The site on this NimA-like nitroimidazole reductase, an FMN-containing flavoprotein from Corynebacterium renale, poses a problem of mixed chemistry. Its strands display aliphatic side chains among acidic residues and arginines, so a binder must cover nonpolar surface while accommodating nearby charges. The binder here is a 112-residue nanobody. All structures and changes in binding are computed, and none is verified by experiment.

Target sequence: MSEVHAILGNMTTSPITELTRAESLDKLRTLNIGRLVVHRSEDIDIFPINYAVDEESDIYIHTTAGDKLFSLTLNPDVLFEVDDFSTTNAWSVIVRGQAAVVEKQADIAHAESLEMRTWIPTPKDTFVRIQPAEVSGRAFTLQK

Starting nanobody: EVQLVESGGGLVQAGGSLRLSCVASGIISPFNVLAWYRQPPGNERDWVATILGDMTLYADSVKGRFTVSRDNAKNTLYLQMNSLEPEDTATYYCWDHDNKIWGQGTLVTVSS

Predicted structure:
């Protein structure tokens, strides 16, 4: 059995602890890269993206001005997933939410203040805000 | 390498139901993005539904009629299709986005 299958098998047999919404959102604040799942009328796309979580628990991501995949004219329902694995412990948080392009200047400035570590701002950058509707978090112990 | 095999297709009258299965030859991570697509005759393949962990998304054309689910113990992805319409006629494929693996497809024909 491959190393990946052995690890996944351990995850499926280990005790799983469900995280509260607050605990799940706190896990998101500890990392800055996740996976965004979007869909257009006949297709889905999955992107690794840099993100930040603000004090109101909204999720902000940066995209370039020409990136049409973050346009709300397609489908604002998104899935967002972040996980972290160590040799003994793991957690995963999945968010279903509504994504919207950030348009107001004050909100753009807010988003820029959150992204300092992961991105150097330019004047033409576009931000997308994800408002979480459903949040599911799980933590578990990995055993050899 | 993991392989995906769909089954459960067939001929059904409009208004009927079918349950499709997609059996994986090995363990698939709950973090993999799994999806159902369909290809109507003479047309391009269209997205139907996605499952990631315990979260699901559906194309507007199937919302409320189709349900995607998975059984990790059986390494199986399901698509429950209710209130079928002739427009649902297609070959249905399961897709593992993370491993880039398609199944071979199962044909669903909905008669009026």
């Amino acid at each position: 059995m491959s190393e990946v299958h052995a690890i996944l098998g351990n995850m499926t047999t280990s005790p799983i602890t469900e995280l509260t919404r607050a605990e799940s959102l706190d896990k998101l604040r500890t990392l800055n890269i996740g996976r965004l799942v979007v869909h257009r009328s006949e297709d889905i796309d999955i992107f690794p993206i840099n993100y930040a979580v603000d004090e109101e628990s909204d999720i902000y991501i940066h995209t370039t001005a020409g990136d049409k995949l973050f346009s709300l004219t397609l489908n604002p329902d998104v899935l967002f997933e972040v996980d972290d694995f160590s040799t003994t412990n793991a957690w995963s948080v999945i968010v279903r939410g509504q994504a919207a392009v950030v348009e107001k200047q004050a909100d753009i400035a807010h988003a820029e203040s959150l992204e300092m570590r992961t991105w150097i701002p330019t004047p033409k950058d576009t931000f997308v805000r994800i408002q979480p509707a459903e949040v599911s978090g799980r933590a578990f112990t990995l055993q050899k | 390498e993991v392989q995906l095999v769909e089954s459960g297709g067939g001929l059904v009258q409009a208004g009927g139901s079918l349950r499709l299965s997609c059996v994986a030859s090995g363990i698939i991570s709950p973090f993999n993005v799994l999806a159902w697509y369909r290809q109507p005759p003479g047309n391009e393949r269209d997205w139907v539904a996605t499952i990631l962990g315990d979260m699901t998304l559906y194309a507007d054309s199937v919302k409320g009629r189709f349900t995607v689910s998975r059984d990790n113990a059986k390494n199986t992805l399901y698509l429950q299709m209710n209130s079928l319409e002739p427009e649902d006629t297609a070959t249905y494929y399961c897709w593992d986005h993370d491993n880039k693996i398609w199944g071979q497809g199962t044909l669903v024909t909905v008669s009026s």

Numbering is sequential along each chain and follows no antibody scheme. Each round mutates the template, meaning the best design so far.

Round 1 makes L52->R in CDR2, where leucine rests on target L79, E81 and I94. The predicted loss is large. The variant has no reliable binding pose, probably because burying a charge against the two aliphatic residues costs more than pairing with the glutamate could return.

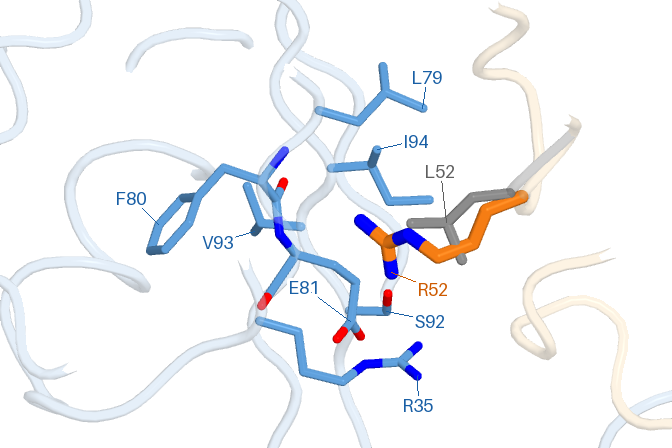
L52->R overlaid on the earlier pose near target L79, E81 and I94, with the old side chain gray, the new one orange and target residues blue. Here and below, any dashes link polar atoms that lie close in one sampled model; the text counts only contacts that most of the models share.

Round 2 combines I27->L in CDR1 with T56->S in CDR2. The isoleucine has no persistent target contact, and the threonine grazes target R96. The pair is predicted to be very helpful and enters the template. Binder L27 still lacks a steady partner, while S56 only brushes target L79 and R96. These contacts do not explain the gain, and neither mutation can be credited alone.

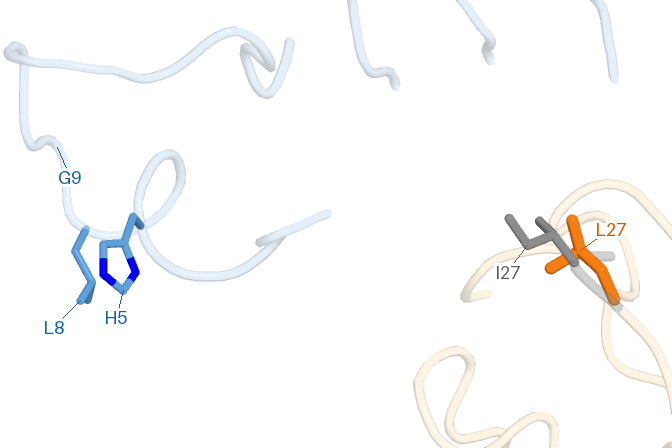
I27->L beside target H5, L8 and G9.

Round 3 tests L57->H in CDR2, replacing a leucine that lies against target D77, V78, L79 and R96. The predicted effect is strongly negative. No dependable pose emerges, which suggests that a rigid, polar ring substitutes poorly for aliphatic packing here.

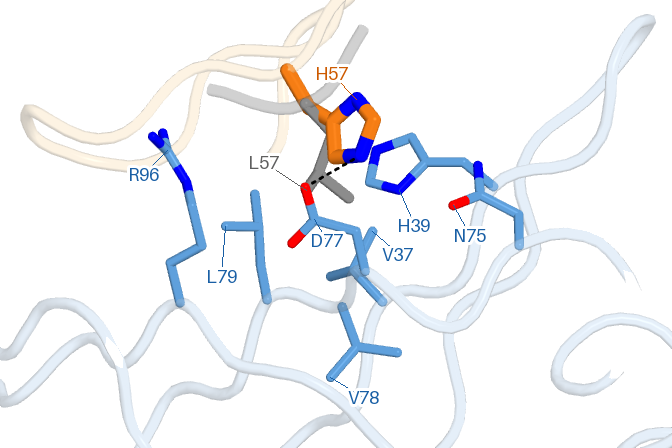
L57->H with target D77, V78, L79 and R96.

Round 4 mutates the same leucine, L57->S, together with V33->I in CDR1, where valine touches target I46. A large loss is predicted. Binder I33 reaches target R35 as well as I46, but S57 meets only target H39, and the salt bridge from binder K63 to target D77 disappears. New contacts from binder M55 and S56 to target R96 do not compensate. Losing the leucine is the likelier cause, given round 3, although the mutations are not separated.

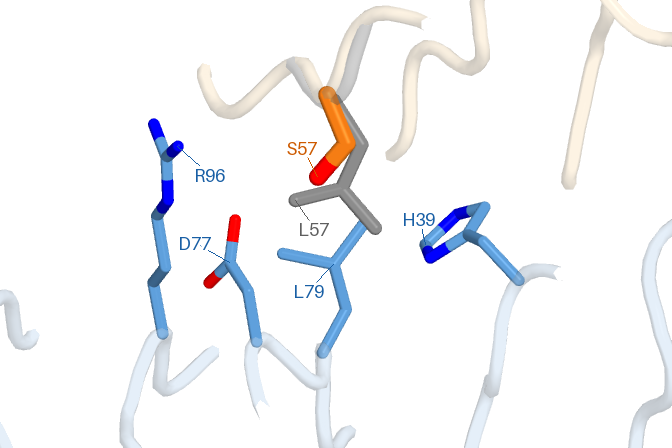
L57->S near target H39, D77, L79 and R96, with the old binder overlaid on the new pose.

Round 5 introduces F31->V in CDR1. The phenylalanine contacts target F85 and S92, and its backbone hydrogen-bonds to target R35. The mutation is predicted to be helpful and is carried forward. Valine keeps the hydrogen bond and now sits against target E81, so a compact side chain may let the loop settle more comfortably on the strands.

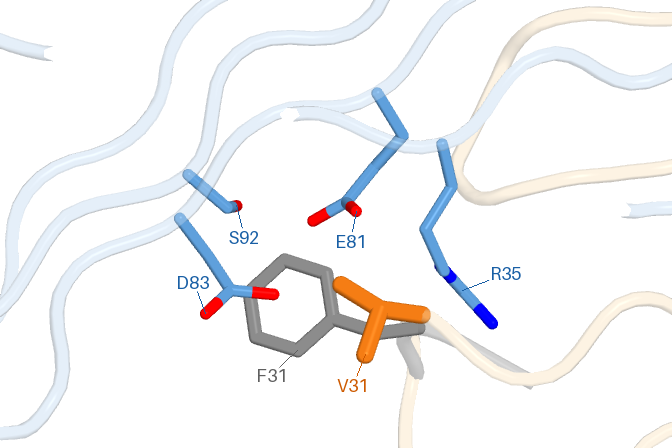
F31->V near target R35, E81, D83 and S92, with the old binder overlaid on the new pose.

Round 6 makes G53->V in CDR2, where glycine lightly touches target I94. This is predicted to be very harmful. Valine contacts target R35, and the nanobody adopts a different pose. Branching next to the backbone may distort this part of the loop.

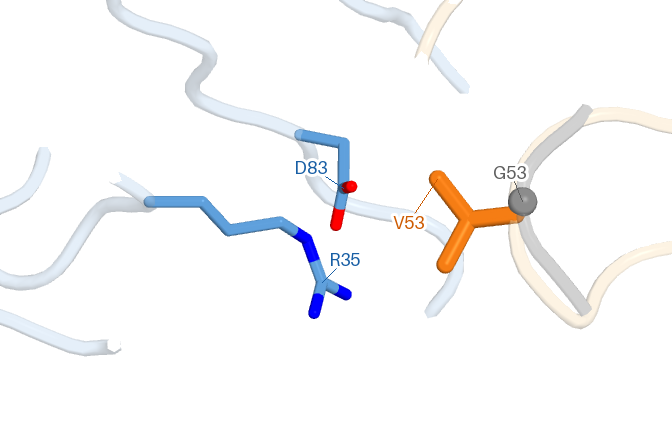
G53->V near target R35 and D83, with the old binder overlaid on the new pose.

Round 7 pairs T50->Y with L52->I in CDR2. The threonine skims target I44 and L79, while the leucine covers target L79, E81 and I94. The result is a large predicted loss. The variant cannot be placed with confidence; tyrosine may crowd the interface, isoleucine may fit the leucine's patch poorly, or both.

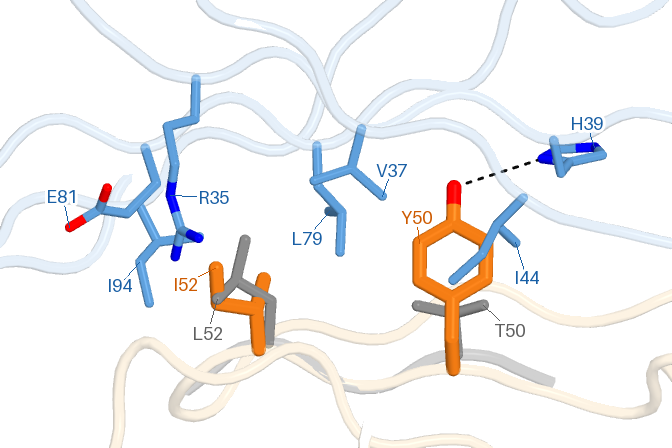
T50->Y and L52->I with target I44, L79, E81 and I94.

Round 8 tests M55->Y in CDR2, where methionine extends across target I94, E134, V135 and S136. The mutation is predicted to be harmless but brings no gain, so the template stands. Tyrosine gives up target V135 and adds L79 and R96. Elsewhere, binder Y37 loses hydrogen bonds to target D43 and I44, while binder W47 and A59 gain contact with target E42. These exchanges appear to balance.

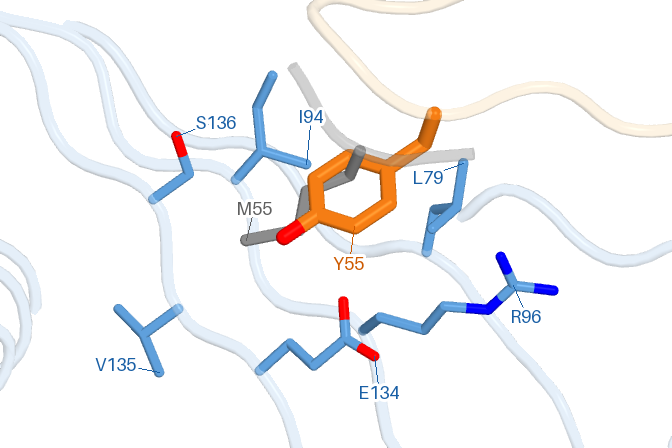
M55->Y among target L79, I94, R96, E134 and S136.

Round 9 replaces that same methionine with M55->A. The predicted effect is negative. Alanine scarcely reaches target L79, I94 and R96, and binder Y37 and W47 lose hydrogen bonds to the target backbone. Taken with the tyrosine result, this suggests that the position needs enough bulk to span the strands.

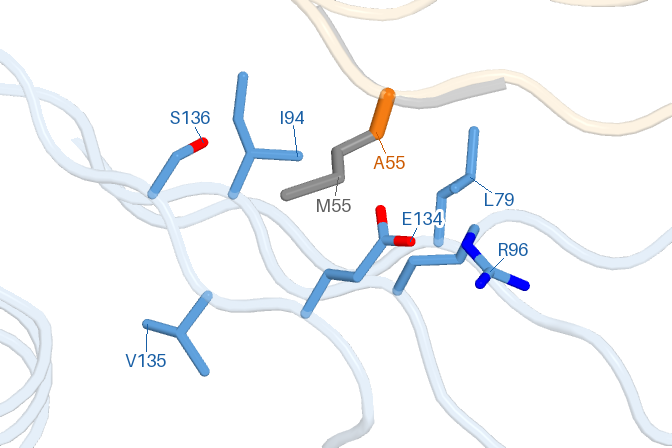
M55->A with target I94, E134, V135 and S136.

Round 10 makes T50->W alone, at the threonine in light contact with target I44 and L79. It is predicted to be very harmful. As in round 7, no trustworthy pose results, consistent with too little room for an aromatic ring.

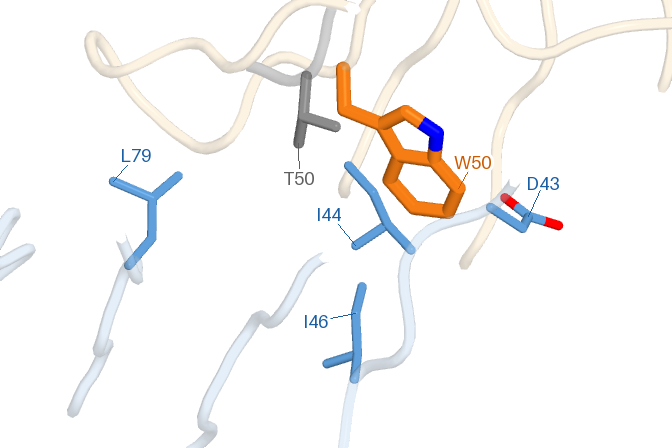
T50->W near target D43, I44, I46 and L79.

Round 11 combines G53->W, at the glycine beside target I94, with H97->Y in CDR3, where histidine lies on target I44 and I46. The predicted effect is neutral, and neither mutation is kept. Tryptophan spreads over target S92, I94, R138 and F140, tyrosine retains the histidine's partners, and binder L52 loses target L79. Size alone therefore seems not to explain round 6, although one mutation here could be offsetting the other.

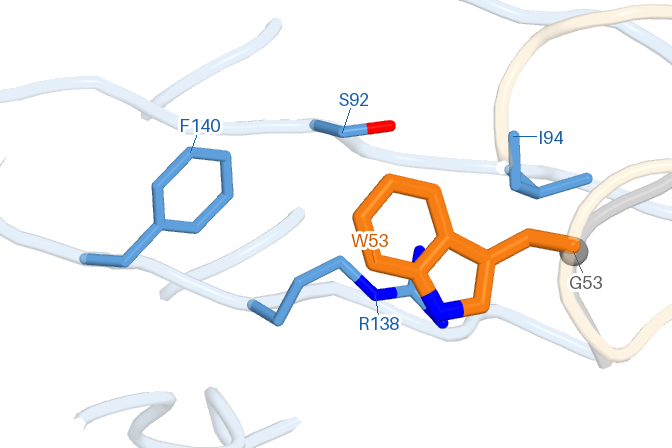
G53->W with target S92, I94, R138 and F140.

Round 12 tests H97->V, again replacing the histidine over target I44 and I46. A gain is predicted, and valine joins the template. It touches both isoleucines, plausibly matching their nonpolar surface better than a polar ring does. Binder Y37 also trades its hydrogen bonds with target D43 and I44 for one to the backbone of target E42, which may contribute.

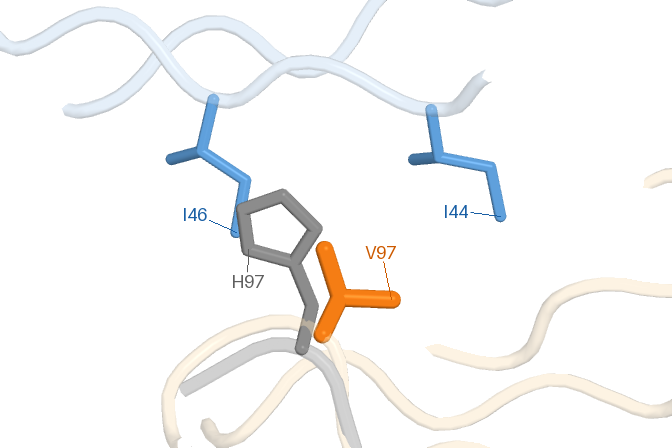
H97->V beside target I44 and I46.

Round 13 joins A35->L in CDR1 with D98->T in CDR3. The alanine just reaches target I44, and the aspartate forms a salt bridge with target R35. Together they give a large predicted loss. Leucine meets target I46, the salt bridge is gone, and the pose shifts, taking binder V31 off target E81 and binder V33 off target V37 and I46. Either the added bulk or the missing charge could be responsible.

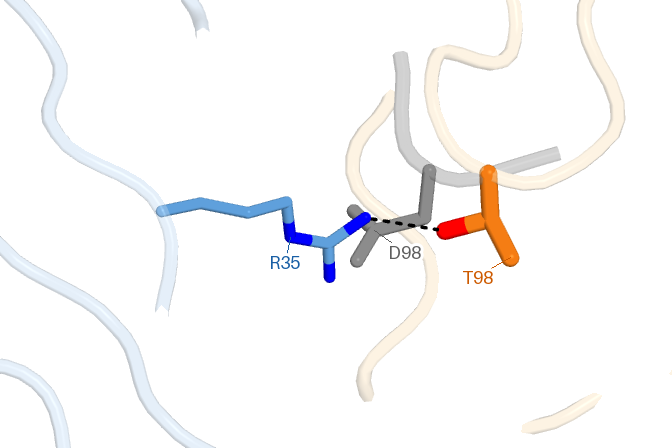
D98->T near target R35, with the old binder overlaid on the new pose.

Round 14 makes D54->E in CDR2, where aspartate hydrogen-bonds to target S136 and pairs with the charge of target R138. The change is predicted to be harmless, with no advantage, so aspartate stays. Glutamate preserves both interactions, suggesting some latitude in side-chain length.

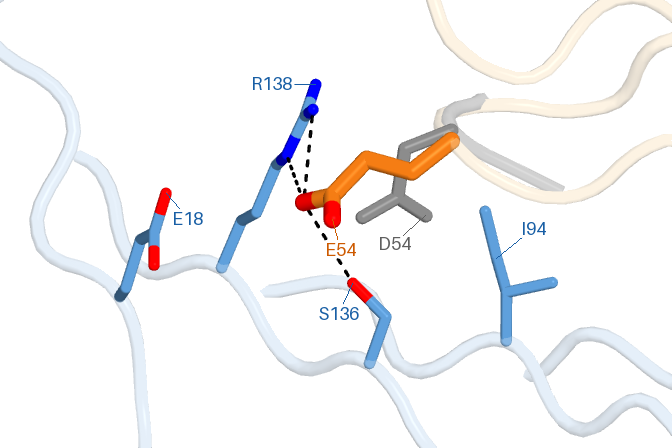
D54->E with target I94, S136 and R138.

Round 15 tests D54->Y at the same aspartate. This mutation is predicted to be harmful. Tyrosine leans on target R138 but forms neither the salt bridge nor the hydrogen bond to target S136, so the carboxylate is probably what matters.

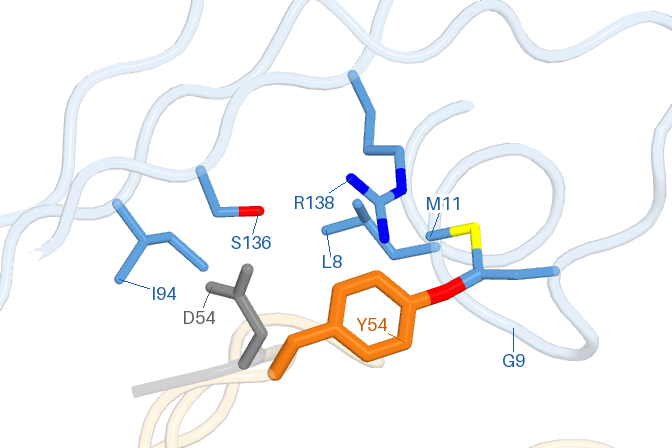
D54->Y near target M11, I94, S136 and R138.

The best design is the template from round 12, carrying I27->L, F31->V, T56->S and H97->V. Its interface is modelled with confidence, and its predicted gain over the start is large. In this model, binder L27 also lies against H5, L8 and G9 on a target helix.

Final nanobody: EVQLVESGGGLVQAGGSLRLSCVASGLISPVNVLAWYRQPPGNERDWVATILGDMSLYADSVKGRFTVSRDNAKNTLYLQMNSLEPEDTATYYCWDVDNKIWGQGTLVTVSS

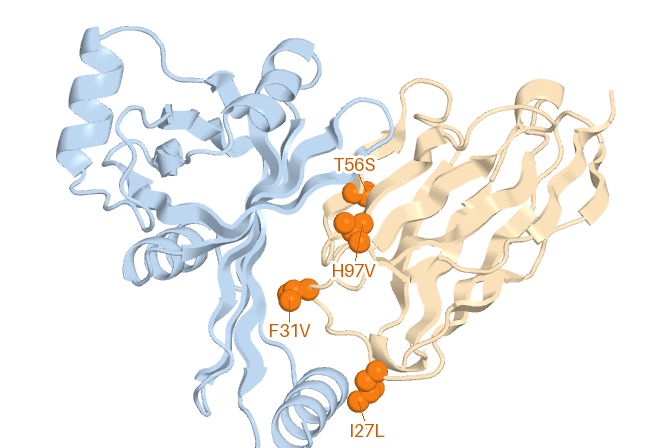
The final complex, with the target pale blue, the binder pale orange and the side chains that differ from the start as orange spheres.

Against this target, the predictions favor aliphatic packing flanked by matched charges. Binder L52 and L57 cover the surface around target L79, and a substantial side chain at binder position 55, methionine or tyrosine, spans target I94 and E134. Valine is preferred to the starting rings at binder position 31, whose backbone bonds to target R35, and at 97, over target I44 and I46. Either acidic residue at binder position 54 suits target S136 and R138. Binder D98, paired with target R35, appears worth keeping, as do binder L27 and S56, though the evidence for these comes from double mutations. The predictions disfavor arginine at binder position 52, polar residues at 57, aromatics at 50, valine at 53, tyrosine at 54 and alanine at 55.